# Fitting an antibody to the charged helices of a DUF86 protein

How does an antibody grip a surface where small hydrophobic patches lie among glutamates and arginines? Covering the greasy parts is usually favorable, but it also strips water from nearby charges, which then need partners. That is the problem posed by this largely helical site on an archaeal DUF86 domain-containing protein.

Every effect on binding described here comes from a calculation on computed structures, not from an experiment.

Target sequence: MGLEIIDKLEMLEEYINNLRELQQHSLEELANDYVLRGAVERYMQVSLECMLDIGEMIISMERIKRPDAYKEIFRTLGENGILPEAFARKLEPAAGFRNVLVHMYAKVDLERLYDNLQKGVEDMELYLEYIARYLAGKED

Starting antibody Fv: VH: EVQLVESGAEVKKPGSSVKVSCKASGYNFLMASTHWVRQAPGQGLEWMGGIILHRGTTYYAQKFQGRVTITADESTSTAYMELSSLRSEDTAVYYCARSLVAFPAYFDVWGQGTTVTVSS VL: QSALTQPASVSGSLGQSVTISCTGTSSNIGGYGRVSWYQQHPGKAPNLMIYEHIRPSGVSNRFSGSKSGNTASLTISGLQAEDEADYYCSSEAGKNIYVFGGGTKLTVL

The two are predicted to dock like this:
Amino acid sequence: MGLEIIDKLEMLEEYINNLRELQQHSLEELANDYVLRGAVERYMQVSLECMLDIGEMIISMERIKRPDAYKEIFRTLGENGILPEAFARKLEPAAGFRNVLVHMYAKVDLERLYDNLQKGVEDMELYLEYIARYLAGKED
Amino acid sequence: EVQLVESGAEVKKPGSSVKVSCKASGYNFLMASTHWVRQAPGQGLEWMGGIILHRGTTYYAQKFQGRVTITADESTSTAYMELSSLRSEDTAVYYCARSLVAFPAYFDVWGQGTTVTVSS
Amino acid sequence: QSALTQPASVSGSLGQSVTISCTGTSSNIGGYGRVSWYQQHPGKAPNLMIYEHIRPSGVSNRFSGSKSGNTASLTISGLQAEDEADYYCSSEAGKNIYVFGGGTKLTVL
């Protein structure tokens, strides 16, 4: 139980570090380099999936009723005191963006992708911190 | 209450070793990392190394490589820092500190500090 | 030997704002190195005030952090007497390797 979540946290840490490196590129570089753009899209996607997976694991571990929709995972964490409610609401659009990345191949809005890269990584780091704090406070 | 409690002050002779303990309570010791930071009199903070227990890995500042050994005991929730071949320049307060996130570490809880005095 | 450069001292009057700088290189702060700030009163252990832009629970909203290029900044607004202390920045200097700045003594006038 705790070891499976630890593995996911380590994956998220590495994905975030890769995204931090990718943040160093400009919008112009992203527009003109499809390999760079593909890397940004892929690491954004897998990071968001990892965050949602961690959320599902915690919901299961705490025996909370699993939400019907993937986008409700962050809300459920907020409602159950695992994340601050305001932060959980801030993260809700991220689940929608993950669906865009999965289902939109050549039509991802470049400015939206860039904006999410530049602004979203801090939220991913904060998510990691809240989860780590929650797990460290739990009795085994 | 989340707490790090260090062992008592030590007076040592040059060439000897010191081992400082840091007992954690109020949190899951395995899920966090524990680091050692020292401060010589009138000087700044200096990171020495850290241990990420659930990964079984340790990391050391290059300056201390070969002289410092950081270990931990899961059963007692205690971290240890041993510094060998002591010199007068090693006179300092030695802090342990925790980080909830393994990377990057940021030290949100600190021990009270252990004064180690190295004198002939 | 500090890889992060801080001014040795700064001062400000009660109620004013001060900014403490922490300058590194492209291999730490200027790259993807995350920065944290610690306050230390005489004879006490350091206390975490800021990591990146995030203020830990219990830290006054008078403290804020920012980063631009190779330089991170800690800003303290509405200075109070209790803010008089030493302040240290810290950053990665490699994977799982950390360094501290040399420290800045803040005097409240």
């Amino acid at each position: 139980m705790g070891l499976e979540i630890i593995d996911k946290l380590e994956m998220l840490e590495e994905y975030i570090n890769n995204l931090r490196e990718l943040q160093q590129h400009s919008l112009e570089e992203l527009a003109n380099d499809y390999v760079l753009r593909g890397a940004v899209e892929r690491y954004m996607q897998v990071s968001l999936e990892c965050m949602l997976d961690i959320g599902e694991m915690i919901i299961s571990m705490e025996r909370i009723k699993r939400p019907d929709a993937y986008k409700e995972i962050f809300r459920t964490l907020g409602e159950n005191g695992i994340l601050p409610e305001a932060f959980a609401r801030k993260l809700e659009p991220a689940a929608g963006f993950r669906n865009v990345l999965v289902h939109m191949y050549a039509k991802v809005d470049l400015e939206r992708l860039y904006d999410n890269l530049q602004k979203g990584v801090e939220d991913m780091e904060l998510y990691l911190e809240y989860i780590a704090r929650y797990l460290a406070g739990k009795e085994d | 209450e989340v707490q790090l409690v260090e062992s008592g002050a030590e007076v040592k002779k040059p060439g000897s070793s010191v081992k400082v303990s840091c007992k954690a309570s109020g949190y899951n010791f395995l899920m966090a990392s524990t680091h050692w930071v020292r401060q010589a009199p009138g000087q700044g903070l200096e990171w020495m190394g850290g241990i990420i227990l659930h990964r079984g890995t340790t990391y050391y500042a290059q300056k201390f490589q070969g002289r410092v050994t950081i270990t931990a005991d899961e059963s007692t929730s205690t971290a240890y820092m041993e510094l060998s071949s002591l010199r007068s320049e090693d006179t300092a307060v030695y802090y342990c500190a925790r980080s909830l996130v393994a990377f990057p570490a940021y030290f949100d809880v600190w021990g009270q500090g252990t004064t180690v005095t190295v004198s002939s | 030997q500090s890889a992060l450069t801080q001014p040795a001292s700064v001062s400000g009057s009660l109620g004013q704002s001060v900014t403490i700088s922490c300058t590194g290189t492209s291999s730490n702060i200027g790259g993807y190195g995350r920065v944290s700030w610690y306050q230390q009163h005489p004879g006490k252990a350091p206390n975490l005030m800021i990591y990146e832009h995030i203020r830990p629970s219990g830290v006054s909203n008078r403290f804020s952090g920012s980063k631009s290029g190779n330089t991170a900044s800690l800003t303290i607004s509405g200075l109070q007497a209790e803010d008089e202390a030493d302040y240290y920045c810290s950053s990665e200097a490699g994977k799982n390797i950390y360094v501290f700045g040399g420290g800045t003594k803040l005097t409240v006038l």

Numbering runs sequentially along each chain. Antibody residues are marked heavy or light, and unmarked residues belong to the target. Each design is built on and compared with the incumbent, the best so far.

## 1. Light Y51R

Light Y51, a framework residue, lies against E129 and hydrogen-bonds to it. What happens with arginine in its place?

Prediction: The replacement is expected to help, and this design becomes the incumbent. The arginine forms a salt bridge with E129, the antibody shifts, and heavy R55 pairs with D7. The repositioning may matter as much as the new bridge to E129.

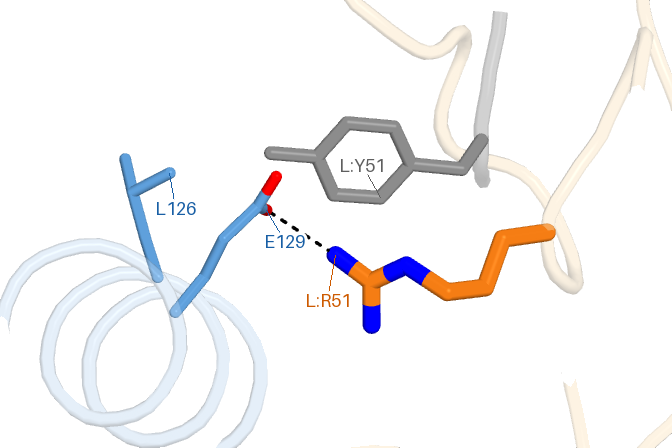
Light Y51R near L126 and E129, with the old side chain gray, the new one orange and target residues blue. These views use one predicted model apiece and draw its polar contacts as dashes; the discussion ignores those that don't recur across predictions.

## 2. Heavy L100E

In CDR-H3, heavy L100 rests against R133. How does glutamate compare?

Prediction: It is predicted to be severely damaging, so leucine stays. The variant cannot be placed reliably on the target. Leucine probably covers the hydrocarbon stem of R133, whereas glutamate is costly to bury and may add little when heavy D108 already pairs with that arginine.

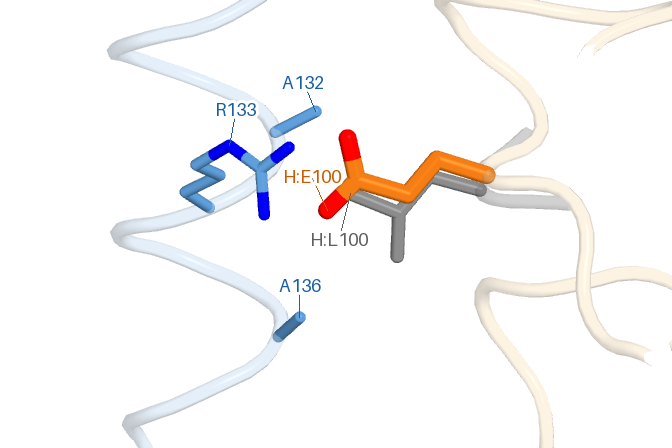
Heavy L100E, overlaid on the earlier pose, with A132, R133 and A136.

## 3. Heavy N28I and light K95R

Heavy N28 in CDR-H1 touches A136, and their backbones share a hydrogen bond. Light K95 in CDR-L3 currently has no consistent partner. What do isoleucine and arginine bring?

Prediction: The design is a poorer predicted binder and is set aside. Isoleucine keeps the backbone bond and also reaches M1, K138 and E139, while arginine pairs with E14. These added contacts do not explain the decline.

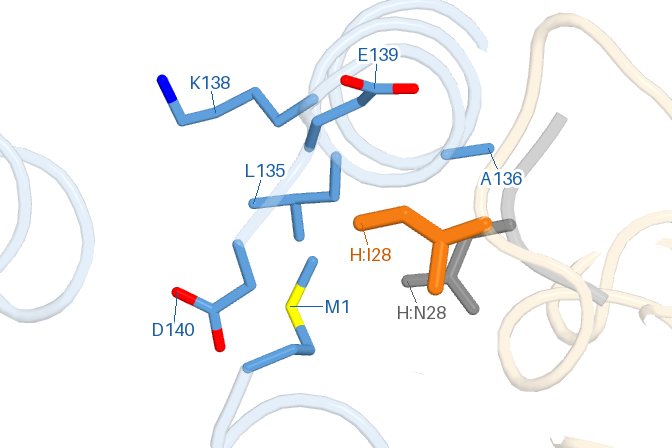
Heavy N28I among M1, A136, K138 and E139.

## 4. Heavy F103L and light I54R

Heavy F103 in CDR-H3 covers L128 and E129, while light I54 in CDR-L2 only grazes E122 and E125. How do leucine and arginine fare?

Prediction: Together they are expected to enhance affinity, and both carry forward. Leucine retains the E129 contact, arginine forms a salt bridge with E122, and light E52 pairs with R20. A positive charge plausibly suits this acidic patch, though neither replacement is tested alone.

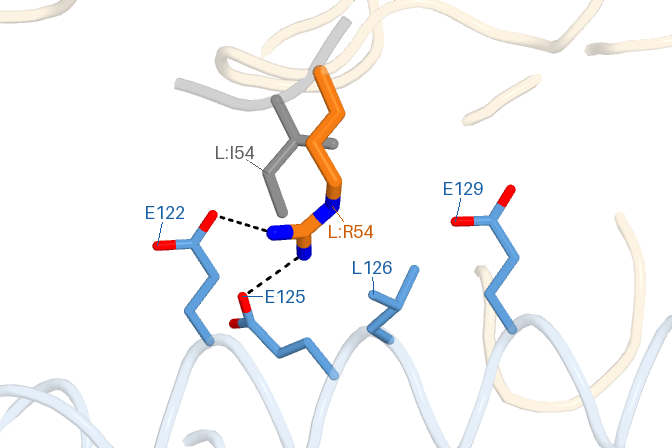
Light I54R with E122, E125, L126 and E129.

## 5. Light K95G

In the present incumbent, light K95 forms a salt bridge with E14. What if glycine removes the side chain?

Prediction: The replacement is predicted to be tolerated, but the incumbent stands. The bridge disappears at little cost, perhaps because water satisfies these charges about as well as they satisfy each other.

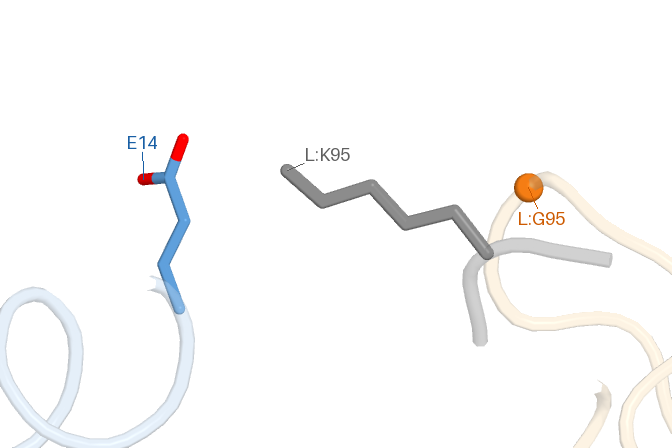
Light K95G and the target's E14.

## 6. Light A93T

Light A93 in CDR-L3 makes no lasting contact with the target. Does a larger, polar threonine matter?

Prediction: Computed binding is essentially unchanged, and alanine remains. Threonine finds no partner either, which likely explains the indifference.

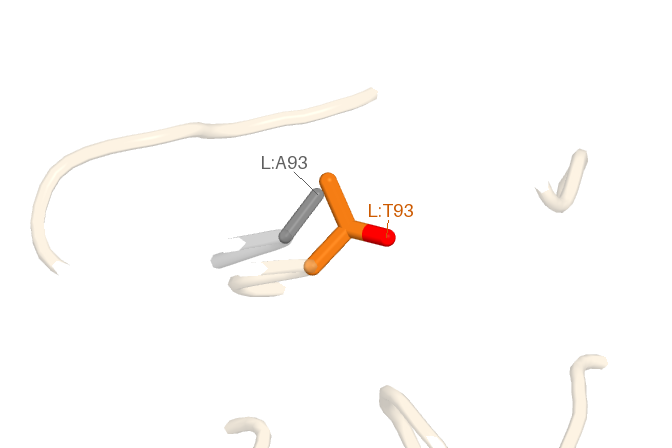
Light A93T, with no target residue near enough to draw.

## 7. Heavy L30D and heavy R55Y

Heavy L30 in CDR-H1 leans on I6, and heavy R55 in CDR-H2 pairs with E10. What follows from aspartate and tyrosine?

Prediction: The pair is expected to hurt and is dropped. Aspartate leaves I6, tyrosine trades the salt bridge for contact with L3, and heavy H54 loses its hydrogen bond to E10. Swapping hydrophobic cover for a charge near I6 may be the cost, but the two effects cannot be separated.

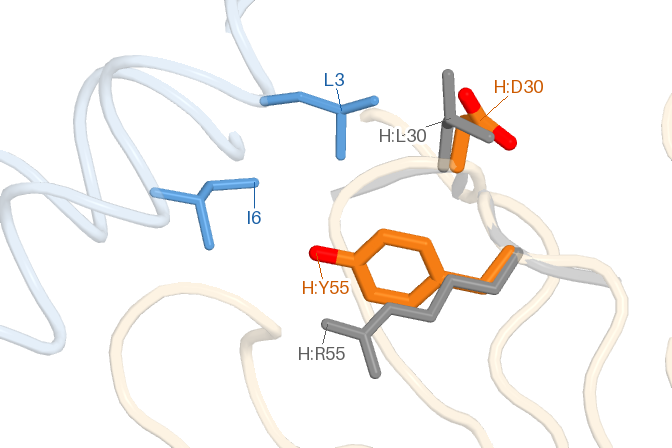
Heavy R55Y and heavy L30D with L3 and I6, the old antibody overlaid on the new pose.

## 8. Heavy G26N and heavy H54L

Heavy G26 in CDR-H1 has no regular partner, while heavy H54 in CDR-H2 touches I6 and hydrogen-bonds to E10. How does the site take to asparagine and leucine?

Prediction: The design comes out level in the prediction, leaving the incumbent in place. Asparagine brushes E139, and leucine settles against L3 and I6. Hydrophobic contact may offset the lost hydrogen bond.

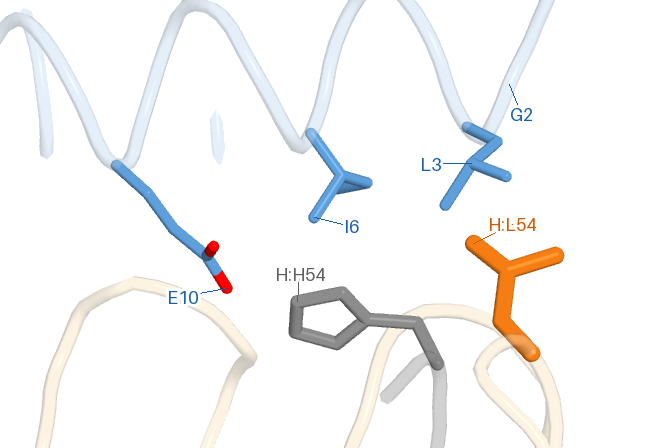
Heavy H54L beside G2, L3, I6 and E10.

## 9. Heavy R55L and light R51S

Heavy R55 forms a salt bridge with E10, as light R51 does with E129. What happens when both become uncharged?

Prediction: Little change in affinity is expected, and the incumbent keeps its arginines. Neither leucine nor serine holds on to the target, which suggests that these bridges contribute little overall here.

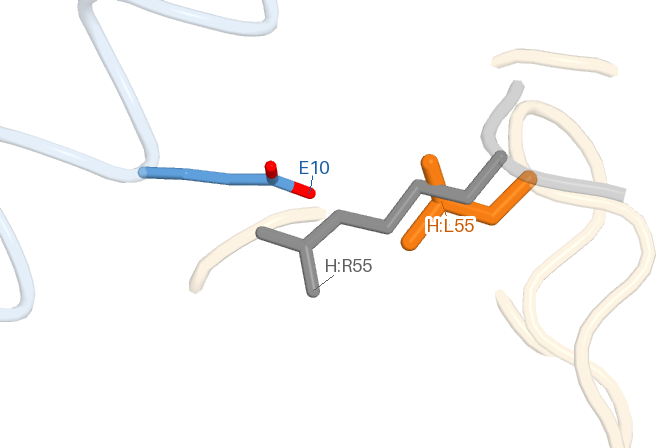
Heavy R55L and the target's E10.

## 10. Heavy M31V and light R51Y

Heavy M31 in CDR-H1 spans M1, I6, L135 and A136, and light R51 still pairs with E129. What about a shorter valine alongside the original tyrosine?

Prediction: The combination is predicted to be neutral and is not adopted. Valine keeps L135 and A136, tyrosine again hydrogen-bonds to E129, and light R54 takes over the bridge to that glutamate. Neighbors appear able to compensate.

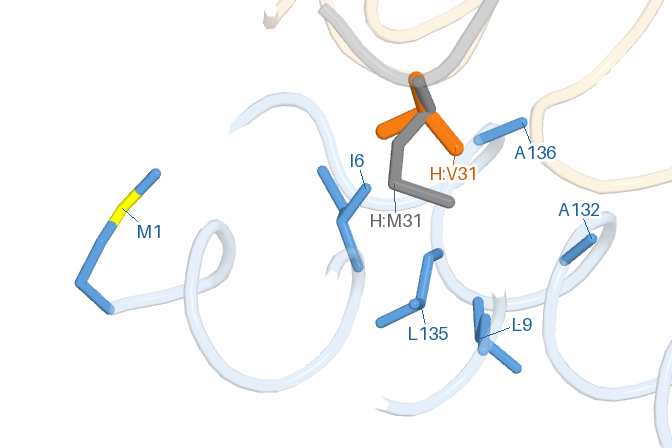
Heavy M31V among M1, I6, L135 and A136.

## 11. Heavy L103D and heavy D108I

Within CDR-H3, heavy L103 lies against E129 and heavy D108 pairs with R133. What if the hydrophobic and acidic roles are exchanged?

Prediction: The design comes out far behind in the prediction and is discarded. There is no dependable pose to inspect. Aspartate would probably be repelled by E129, and isoleucine cannot balance R133, so either or both could be responsible.

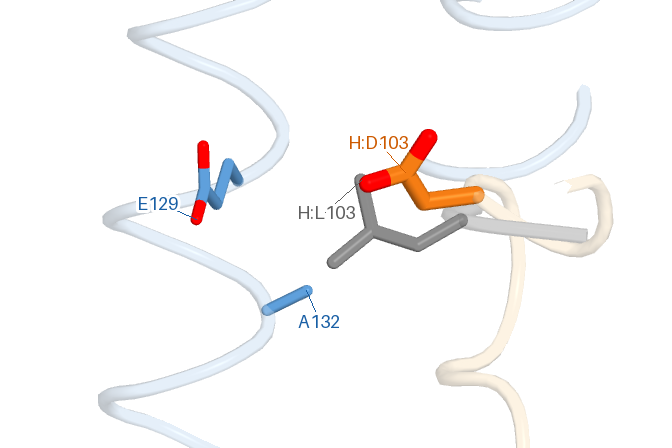
Heavy L103D with E129 and A132.

## 12. Heavy Y106R and light Y32N

Neither heavy Y106 in CDR-H3 nor light Y32 in CDR-L1 consistently touches the target in the incumbent. What do arginine and asparagine change?

Prediction: They are predicted to be advantageous, and both join the incumbent. Asparagine hydrogen-bonds to N17 and N18 and touches E21. Arginine just reaches E125 and E129, while light R51 loses its bridge. The new hydrogen bonds or the positive charge near the glutamates could underlie the gain.

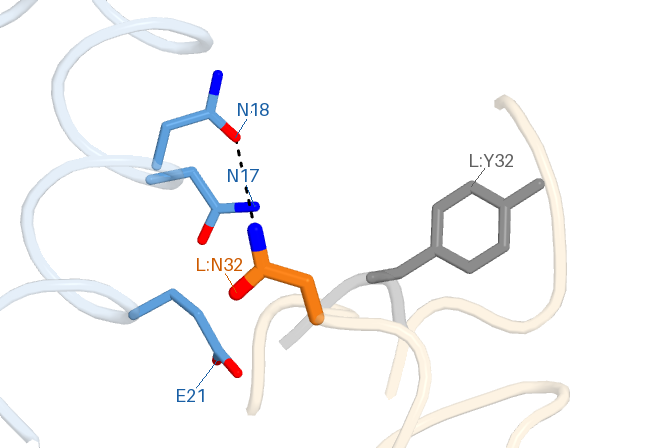
Light Y32N with N17, N18 and E21, the old antibody overlaid on the new pose.

## 13. Light R51Y and light R54K

Light R51 now only skims E125, while light R54 pairs with E122. How do tyrosine and lysine compare?

Prediction: Modelled binding is about the same, so the incumbent holds. Tyrosine has no firm contact, and lysine lies loosely by E122 and E125. A nearby positive charge may be enough for this patch.

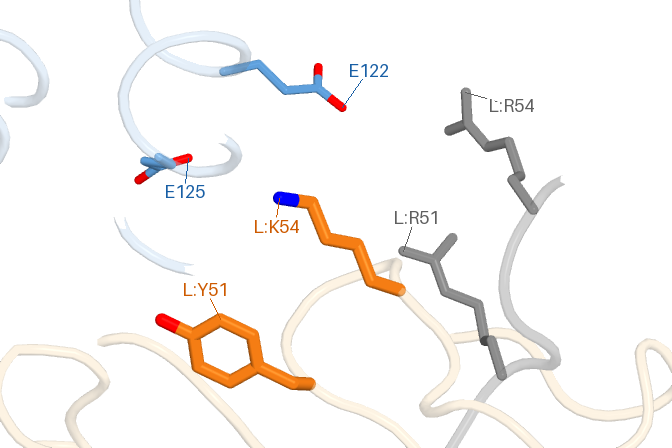
Light R54K and light R51Y with E122 and E125, the old antibody overlaid on the new pose.

## 14. Heavy A102M

Heavy A102 in CDR-H3 sits against L9 and E10. What does a longer hydrophobic side chain do?

Prediction: Methionine is expected to reduce affinity, and alanine stays. It adds contact with L128, but the antibody shifts, separating heavy V101 from I6, heavy L103 from A132 and heavy P104 from E13. The extra bulk seems to unseat the loop.

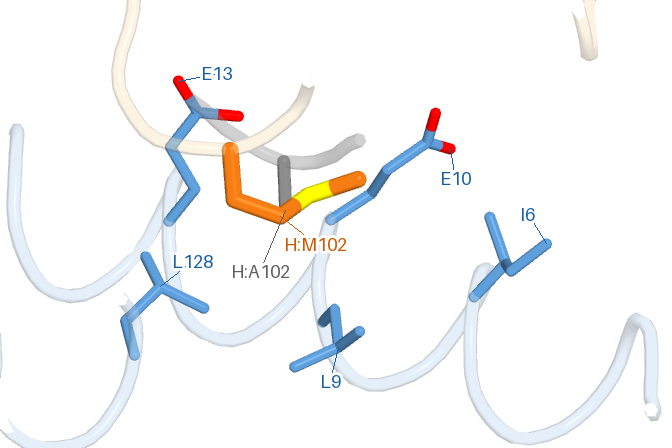
Heavy A102M among I6, L9, E10, E13 and L128.

## 15. Heavy S99Q and light R51H

Heavy S99 in CDR-H3 lacks a stable target contact, and light R51 has only a glancing one with E125. What is the effect of glutamine and histidine?

Prediction: This is a better predicted binder and becomes the incumbent. Neither new residue engages the target consistently, so direct contacts offer no explanation. The effect may be indirect, since heavy M31 now reaches A132, heavy H54 rests on E10 and heavy V101 meets L9.

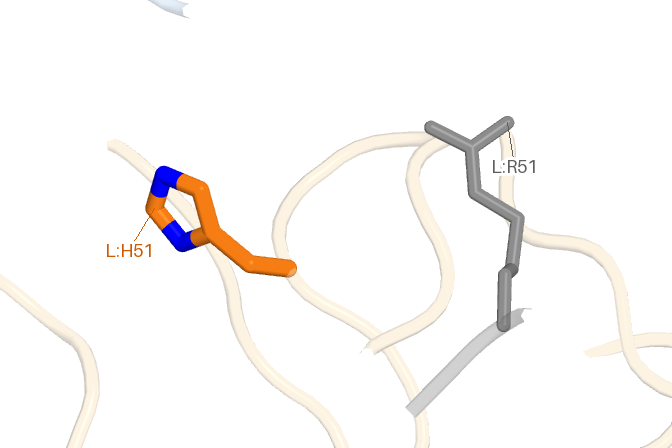
Light R51H, the old antibody overlaid on the new pose, with no target residue near enough to draw.

## 16. Heavy R106G and light E92N

Heavy R106 now forms a salt bridge with E129, while light E92 in CDR-L3 has no settled partner. How do glycine and asparagine fare?

Prediction: They are expected to hurt, and neither is kept. Neither new residue holds the target, although light R54 picks up E129. Losing the heavy-chain arginine is the likelier cause, but the light-chain replacement may contribute.

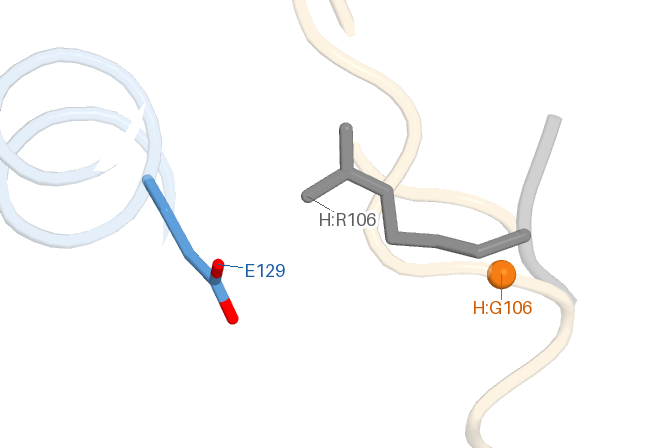
Heavy R106G and the target's E129.

## 17. Heavy R106Y and light N32D

Heavy R106 pairs with E129, and light N32 hydrogen-bonds to R20 and E21. What happens with tyrosine and aspartate?

Prediction: The design comes out behind in the prediction, and the incumbent remains. Tyrosine hydrogen-bonds to E129 and R133, while aspartate keeps only a bond from its backbone to R20. The lost salt bridge may matter, as may replacing an amide donor with a negative charge near E21.

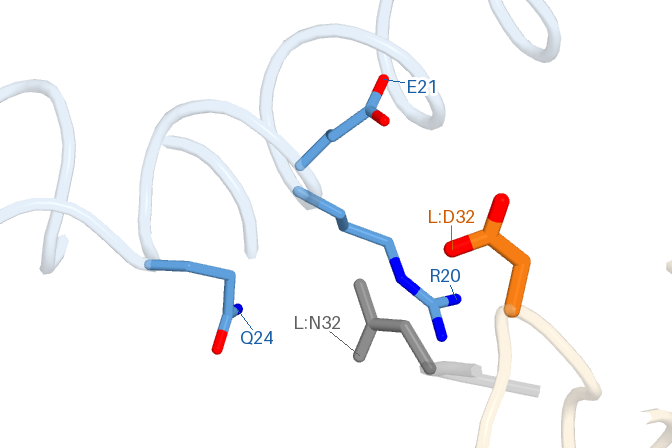
Light N32D with R20, E21 and Q24.

## What this target wants

The best design overall is design 15, a far better predicted binder than the start, with a confidently modelled interface. It carries heavy S99Q, heavy F103L, heavy Y106R, light Y32N, light Y51H and light I54R.

Its sequence: VH: EVQLVESGAEVKKPGSSVKVSCKASGYNFLMASTHWVRQAPGQGLEWMGGIILHRGTTYYAQKFQGRVTITADESTSTAYMELSSLRSEDTAVYYCARQLVALPARFDVWGQGTTVTVSS VL: QSALTQPASVSGSLGQSVTISCTGTSSNIGGNGRVSWYQQHPGKAPNLMIHEHRRPSGVSNRFSGSKSGNTASLTISGLQAEDEADYYCSSEAGKNIYVFGGGTKLTVL

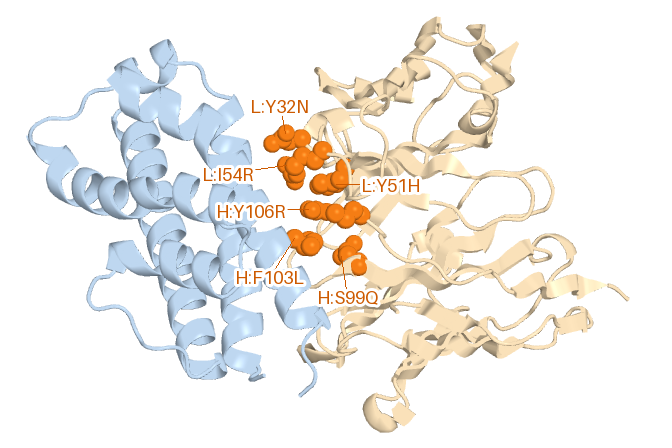
The whole final complex, with the target pale blue, the antibody pale orange and side chains that differ from the start as orange spheres.

The predictions favor a compact hydrophobic center in CDR-H3: heavy L100 against R133, heavy V101 on I6 and L9, a small heavy A102 by L9 and L128, and heavy L103 across L128, E129 and A132. Heavy L30 and heavy M31 extend that cover over I6.

Around this center, they favor complementary polar groups: heavy R106 for E129, heavy D108 for R133, a positive residue at light 54 near E122 and E125, and a neutral amide at light 32 beside R20 and E21. These preferences come from paired replacements, so each is tentative.

The predictions argue against acids in the hydrophobic stretch of CDR-H3 and against bulk at heavy 102. They also discourage collecting contacts for their own sake, since salt bridges from heavy 55, light 51 and light 95 can be lost with little change in computed binding.